The binder covers a mostly helical surface of a chemoreceptor zinc-binding domain-containing protein from an unclassified Marivivens. This surface includes adjoining loops and presents acidic, basic and nonpolar side chains.

Target sequence: MTIRTEAKIDGAQIDAALAAHAEWKNRLSKAATDKNRDLPVGTICRDDRCAFGEWFYSRPKVEQLQPCPHQVRRLHAAFHMMAGNIALDIAVGDFQVALDKIHSASFRRMSDDLATALSAWKSMNDTSQVKRLVTSR

Starting sequence of the 77-residue minibinder: MTKYEKERDFISDILMKQSGKVTKDNAPKFLKKALKYFKKLLKKFLDDDDDDDEDEIKQFIFFFFFLLRMILRKALQ

Co-folded model of the target and the binder:
Amino acid sequence: MTIRTEAKIDGAQIDAALAAHAEWKNRLSKAATDKNRDLPVGTICRDDRCAFGEWFYSRPKVEQLQPCPHQVRRLHAAFHMMAGNIALDIAVGDFQVALDKIHSASFRRMSDDLATALSAWKSMNDTSQVKRLVTSR
Amino acid sequence: MTKYEKERDFISDILMKQSGKVTKDNAPKFLKKALKYFKKLLKKFLDDDDDDDEDEIKQFIFFFFFLLRMILRKALQ
């Protein structure tokens, strides 16, 4: 029961991260198209200021350093740096530069790599956590 | 014990405090000071740990220069 409950909660957080980070392209595109320069660039560039980041860094360090979550952390941080860079272009009025970056192969690859890492972590977590039993030994 | 977390927070605290003080006139002096500080941080980063965090080093470098670019673009805007 406890193992399944914790795996379900972790899986829900990973699913929420997939959905939220899939929406970043739309959020940045809308800001650039609407010429909304009022973006919190200093927040957007940080990987610890989104809901997933807050949850991730709340985990025990030993869990953060396992291979799958560690890879997610690295890609998630890189994603936020790209998003922050795009947001900076928008904030200073370089809207077409931002749109070009949003639609670039580099941003698509980063988005895909992060999604792949999150999905791999979820799959590994579902399989491995079910096999490990929590006991009162 | 992630180097990235420590350096992200430290760099953010130092550089963001300077953001409102940087102007077109003092930007070259600010840039020189920031690069000197970066060299010190990079040496400390490399000396504190072993060999297998190339992506962490890249992220440290990118984050520092991202914040530096943000401050300078705002000052020259």

Every structure and binding outcome described here is computed rather than measured. Each variant is made from the current lead, which is initially the starting design, and all replacements are in the binder.

## Variant 1

Phe66→Tyr + Arg69→Ala ranks worse than the starting design. These replacements add a hydroxyl to an aromatic ring and remove a positive charge, both in helix 3. Neither design is placed reliably on the target, so contacts cannot explain the difference.

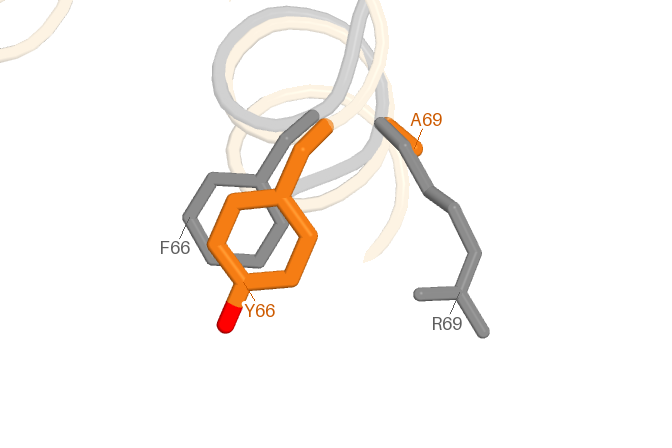
Phe66→Tyr + Arg69→Ala, with the old binder overlaid on the new pose, old side chains in gray and new ones in orange; target residues, blue in other close-ups, are too distant to appear. Each close-up shows one of several predicted models, with close polar atoms joined by dashes; the text counts only contacts that most of the models share.

## Variant 2

Phe66→Glu is predicted to be damaging. A large nonpolar side chain in helix 3 gives way to a carboxylate, and the binding mode remains uncertain. Lost hydrophobic surface is a possible cause.

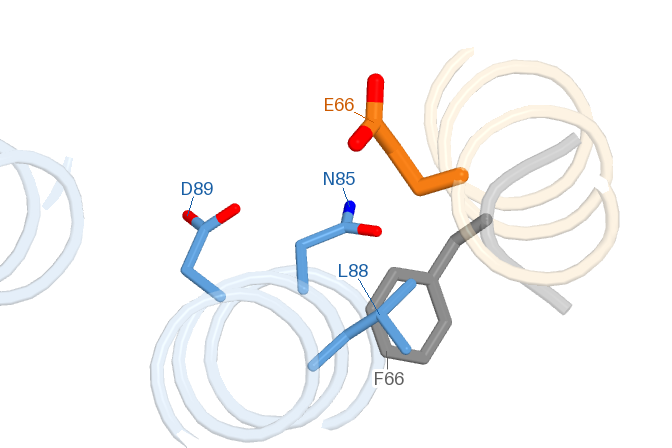
Phe66→Glu near target Asn85, Leu88 and Asp89, with the old binder overlaid on the new pose.

## Variant 3

Arg8→Lys + Asp9→Pro comes out behind in the prediction. Lysine keeps the positive charge, whereas proline removes an acid and lacks the backbone amide hydrogen that helices rely on. Distortion of helix 1 is plausible, but there is no dependable complex to inspect and the pair does not separate the two effects.

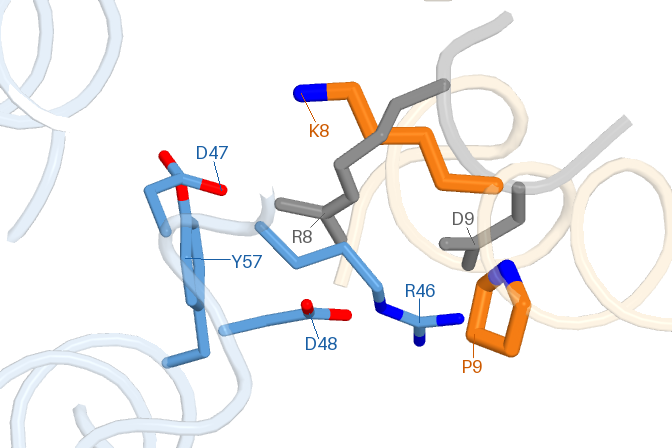
Arg8→Lys + Asp9→Pro beside target Arg46, Asp47, Asp48 and Tyr57.

## Variant 4

With Glu5→Thr + Ser12→Arg, predicted affinity decreases. Helix 1 becomes more positive and gains a β-branched residue, a type generally less suited to helices. The binder still has no settled position, leaving the cause open.

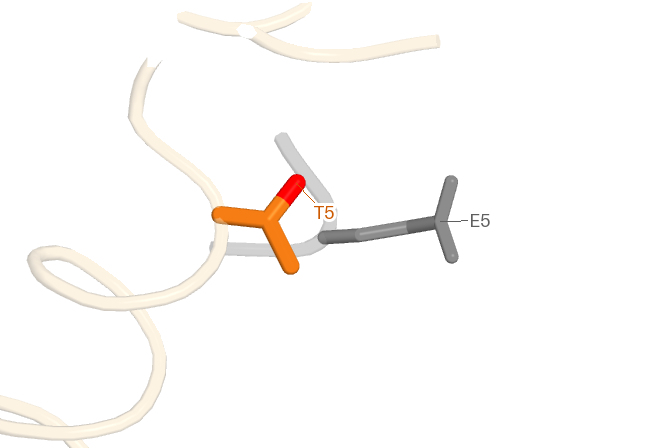
Glu5→Thr, with the old binder superposed on the new pose and no target residue within drawing distance.

## Variant 5

Phe66→Tyr alone is predicted to be harmful, so the substitution is unfavorable even when Arg69 is retained. With both tyrosine and glutamate falling behind, position 66 may prefer a wholly nonpolar side chain, although no reliable contacts are available to confirm this.

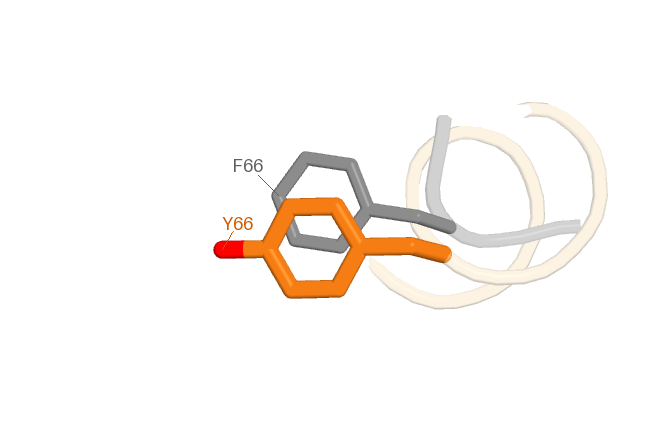
Phe66→Tyr after superposing the old binder on the new pose, with no target residue nearby.

## Variant 6

Tyr4→Val + Arg69→Ile ranks worse. Nonpolar, β-branched side chains replace an aromatic residue in helix 1 and a basic one in helix 3. The docking is again unresolved, and neither replacement can be singled out.

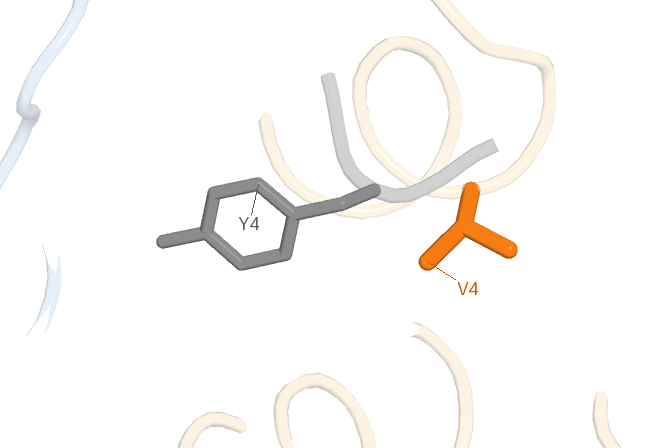
Tyr4→Val in an overlay of the old binder on the new pose, with the target too distant to draw.

## Variant 7

Asp9→Ser + Met70→Ala is predicted to be tolerated, ranking about level with the starting design, which stays the current lead. Side chains shrink in helices 1 and 3. Because neither design docks convincingly, the tie says little about what these positions could contribute to a formed interface.

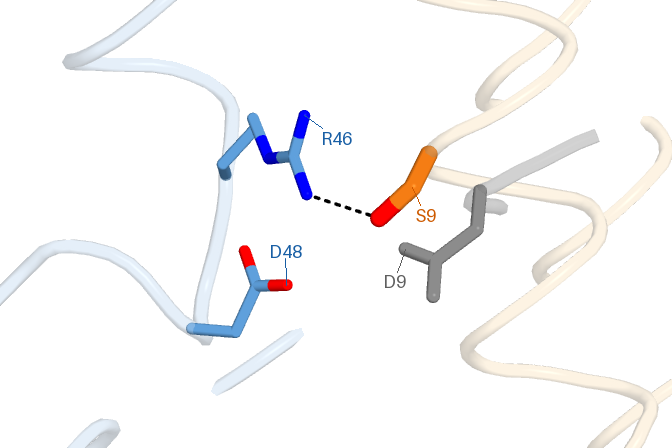
Asp9→Ser with target Arg46 and Asp48.

## Variant 8

Predicted affinity decreases with Glu56→Ala + Gln59→His. The early part of helix 3 loses a negative charge and exchanges a flexible amide for an imidazole ring. The modelled complexes are too uncertain to show which change matters.

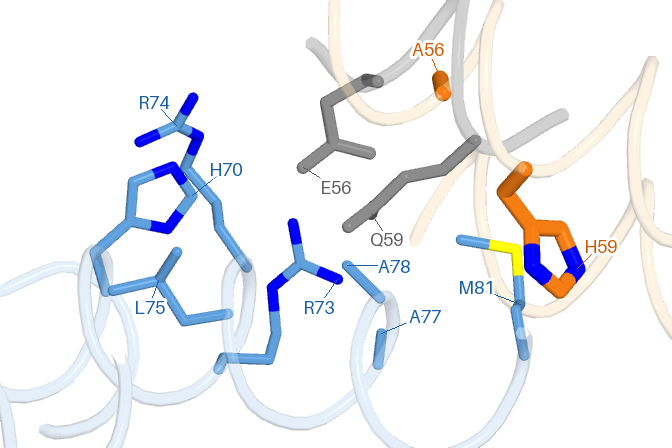
Glu56→Ala + Gln59→His near target residues including His70, Arg73, Arg74, Ala77 and Met81.

## Variant 9

Arg73→His comes out behind in the prediction. Histidine is shorter than arginine and mostly uncharged at neutral pH, so this helix 3 position loses both reach and charge. Either could matter, but no trustworthy placement of the binder supports the inference.

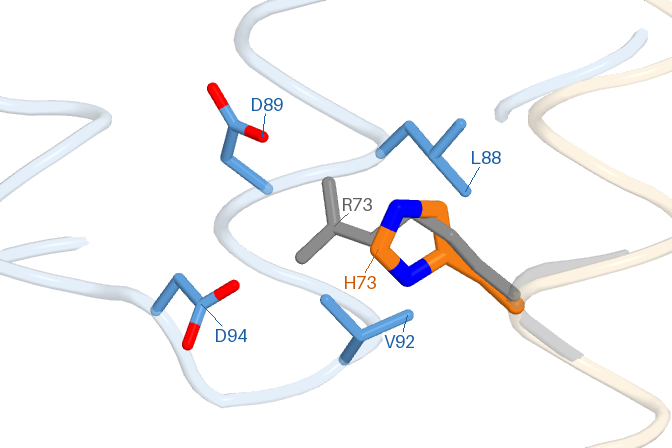
Binder Arg73→His with target Leu88, Asp89, Val92 and Asp94.

## Variant 10

Gln59→Asn ranks worse, and the starting design remains the current lead. The replacement keeps the amide in helix 3 but shortens its side chain by one methylene. With the interface still undefined, contacts offer no explanation.

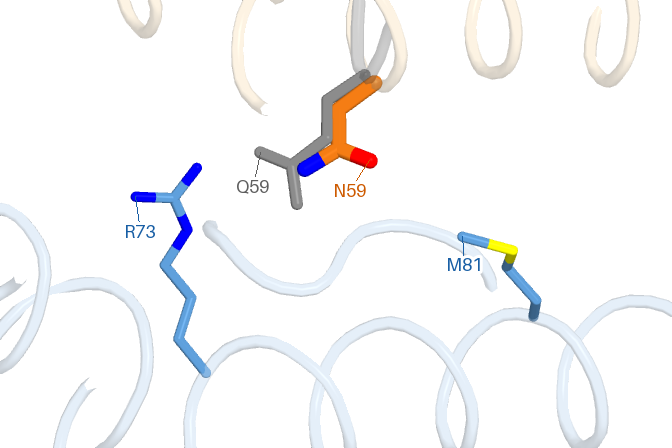
Gln59→Asn near target Arg73 and Met81, with the old binder laid over the new pose.

## Variant 11

Glu5→Tyr + Phe62→Asn ranks far better and becomes the current lead. The binder now adopts a well-defined position. Tyr5 in helix 1 rests against target Asp48, while Asn62 in helix 3 only grazes target Met81.

Removing a glutamate near Asp48 may relieve repulsion between acids. Replacing Phe62 may remove an awkwardly bulky ring, or make a phenylalanine-rich helix less prone to competing orientations. The gain belongs to the pair, since neither replacement is tested alone.

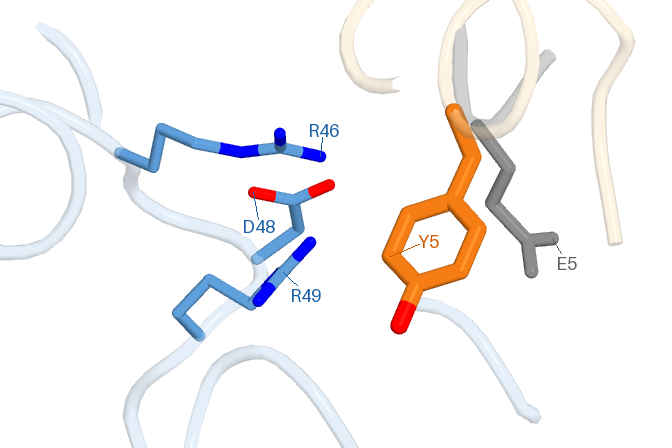
Glu5→Tyr beside target Arg46, Asp48 and Arg49, with the old binder superposed on the new pose.

## Variant 12

Asp53→Tyr + Phe66→Ile is predicted to be strongly damaging. In the current lead, loop residue Asp53 forms a salt bridge with target Arg73, whereas Tyr53 finds no stable partner. Phe66 lies against target Val41, Cys45, Met81, Gly84 and Asn85, and the smaller isoleucine no longer reaches Val41 or Gly84.

Elsewhere, the salt bridges from binder Arg8 to target Asp48 and from binder Glu56 to target Lys61 disappear, as does the hydrogen bond from binder Asp55 to target His70. Binder Asp9 also approaches the like-charged target Asp48. New packing by binder Asn62 and Arg69 apparently fails to compensate. Both poorer charge pairing and poorer filling of the nonpolar patch may contribute.

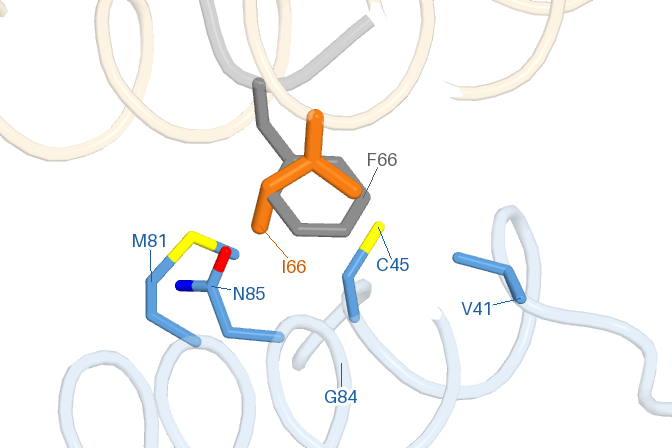
Phe66→Ile among target Val41, Cys45, Met81, Gly84 and Asn85.

## Variant 13

Tyr5→Gln + Asp52→Tyr is predicted to be advantageous, and both replacements are carried forward. Gln5 preserves the packing against target Asp48 and adds a hydrogen bond to its backbone. Loop position 52 makes no persistent target contact before or after.

Binder Thr2 and Tyr4 now settle against target Tyr57, and binder Arg8 against target Arg46, although binder Gln59 loses its hydrogen bond to target Arg73. A slimmer, neutral amide may let helix 1 seat more closely. The contacts thus point to Gln5, without excluding an indirect effect of Tyr52.

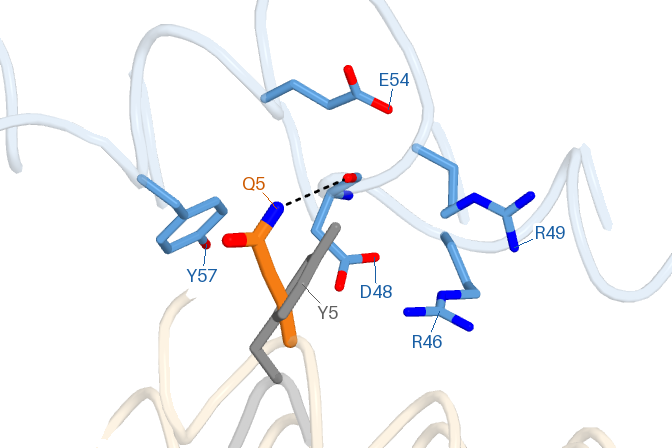
Tyr5→Gln with target Arg46, Asp48, Arg49, Glu54 and Tyr57.

## Variant 14

Met1→Val is predicted to be harmless but brings no clear gain and is not retained. Neither N-terminal residue engages the target steadily. Binder Tyr4 gains a hydrogen bond to target Tyr57, while binder Arg8 loses its salt bridge to target Asp47, its packing against Asp48 and its like-charge approach to Arg46. These shifts may roughly cancel.

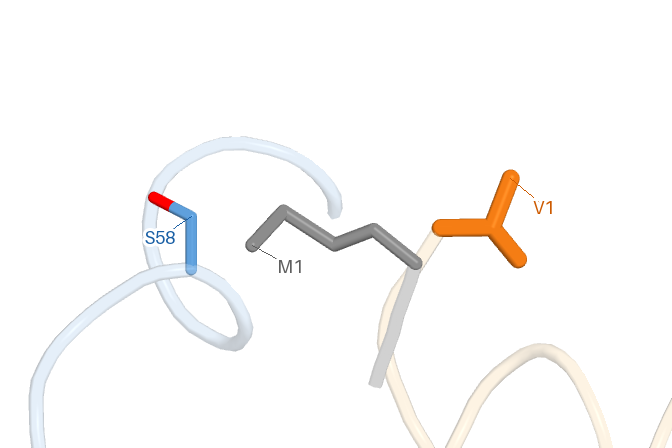
Met1→Val near target Ser58.

## Variant 15

Predicted affinity decreases sharply with Arg8→Phe + Asp9→Leu. In the current lead, these helix 1 residues complement a charged target loop: Arg8 forms salt bridges with target Asp47 and Asp48, and Asp9 with target Arg46. Nonpolar side chains cannot make these pairings, and the variant no longer docks in a credible position. The charged pair therefore seems to help anchor the helix, though the share of each residue is unknown.

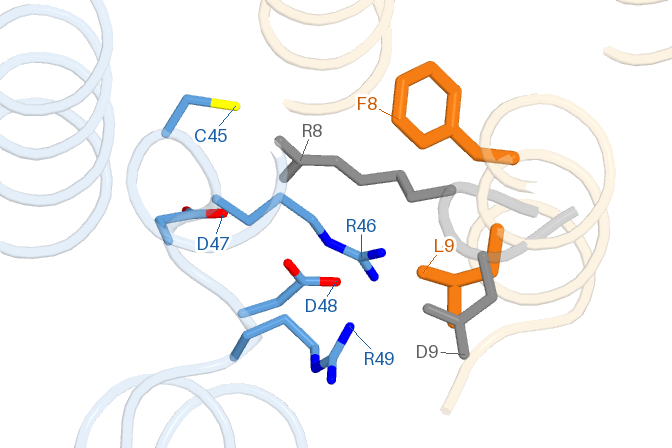
Arg8→Phe + Asp9→Leu, with the variant overlaid on the earlier design's pose beside target Cys45, Arg46, Asp47, Asp48 and Arg49.

## Variant 16

Asp55→Gly is predicted to be harmful. Near the start of helix 3, Asp55 hydrogen-bonds to target His70, forms salt bridges with target Arg73 and Arg74, and lies against the latter. With glycine, the binder takes a different pose, in which position 55 merely brushes target Val92. Losing the carboxylate probably releases the binder from this basic patch, and glycine may also loosen the helix.

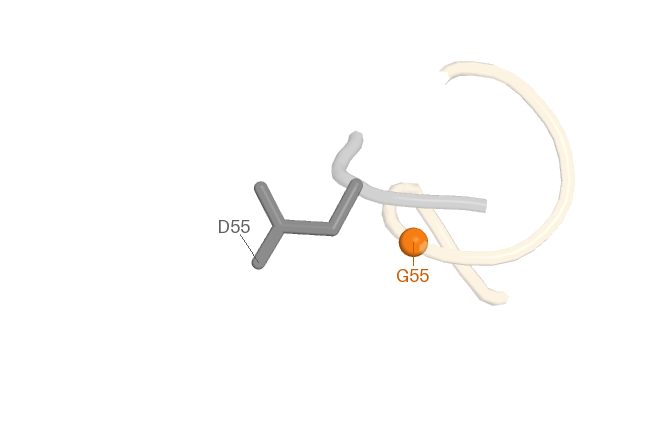
Asp55→Gly, with the old binder aligned to the new pose and no target residue close enough to show.

## Variant 17

Arg8→Lys comes out ahead in the prediction and becomes the current lead. Arg8 pairs with target Asp47 and Asp48 but also brings its charge close to target Arg46. Lys8 keeps the Asp47 salt bridge and the packing against Arg46, giving up both the Asp48 contacts and the close approach of like charges. Binder Tyr4 gains packing against target Asp47.

Lysine's compact charged group may fit this mixed-charge loop with less repulsion. The same replacement appears in variant 3, which suggests that proline causes the decline there, although the two backgrounds differ.

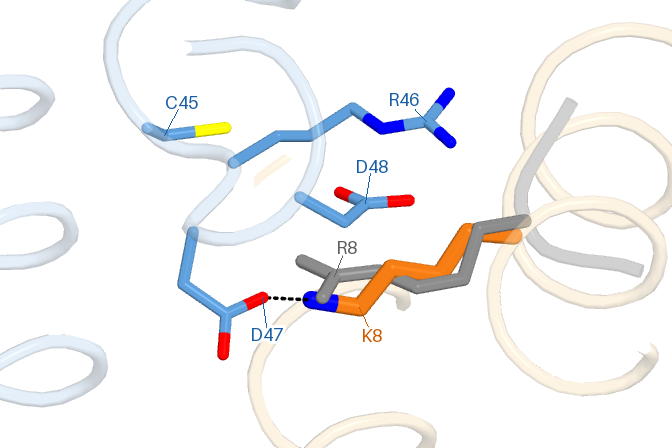
Arg8→Lys with target Cys45, Arg46, Asp47 and Asp48.

## The final design and what the predictions favor

Variant 17 is the best design overall. It ranks far better than the start, has a confidently predicted interface, and carries Glu5→Gln + Arg8→Lys + Asp52→Tyr + Phe62→Asn.

Final sequence: MTKYQKEKDFISDILMKQSGKVTKDNAPKFLKKALKYFKKLLKKFLDDDDDYDEDEIKQFINFFFFLLRMILRKALQ

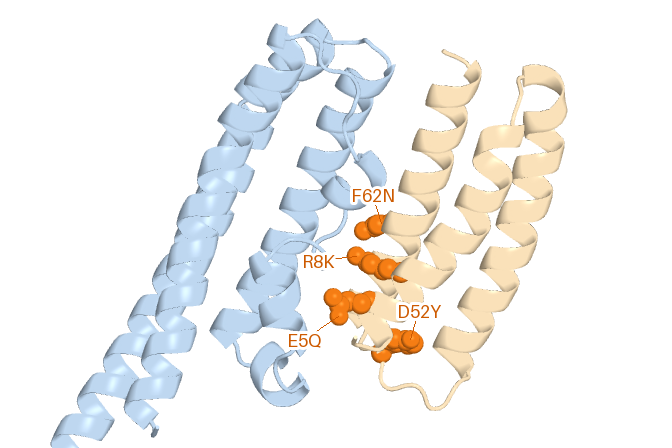
The final complex, with the target in pale blue, the binder in pale orange and side chains that differ from the start as orange spheres.

The predictions favor a binder that matches three regions of the target. At the target loop from Arg46 to Arg49, they favor a neutral hydrogen-bonding residue at binder position 5, lysine over arginine at 8, and an acid at 9. Gln5 bonds to the backbone of target Asp48, Lys8 pairs with Asp47, and Asp9 pairs with Arg46 and Arg49. Binder Tyr4 lies against this loop and, along with Thr2, against target Tyr57.

At the basic patch formed by target Lys61, His70, Arg73 and Arg74, the predictions favor carboxylates, supplied by binder Asp53, Asp55 and Glu56. The evidence is most direct for Asp55, the only one replaced alone.

At the largely nonpolar patch around target Val41, Cys45, Met81 and Leu88, they favor phenylalanine at binder position 66, flanked by the nonpolar Phe63 and Met70. Polar contacts line the edge, where binder Arg69 hydrogen-bonds to target Asn85 and binder Arg73 pairs with target Asp89 and Asp94. These neighboring roles rest mainly on the final model.

The predictions argue against a nonpolar pair at binder positions 8 and 9, glycine at 55 and, in the starting background, tyrosine or glutamate at 66, asparagine at 59 and histidine at 73. With less certainty, because the replacements come in pairs, they also disfavor proline at 9, tyrosine at 53, isoleucine at 66, and an acid at 5 combined with phenylalanine at 62.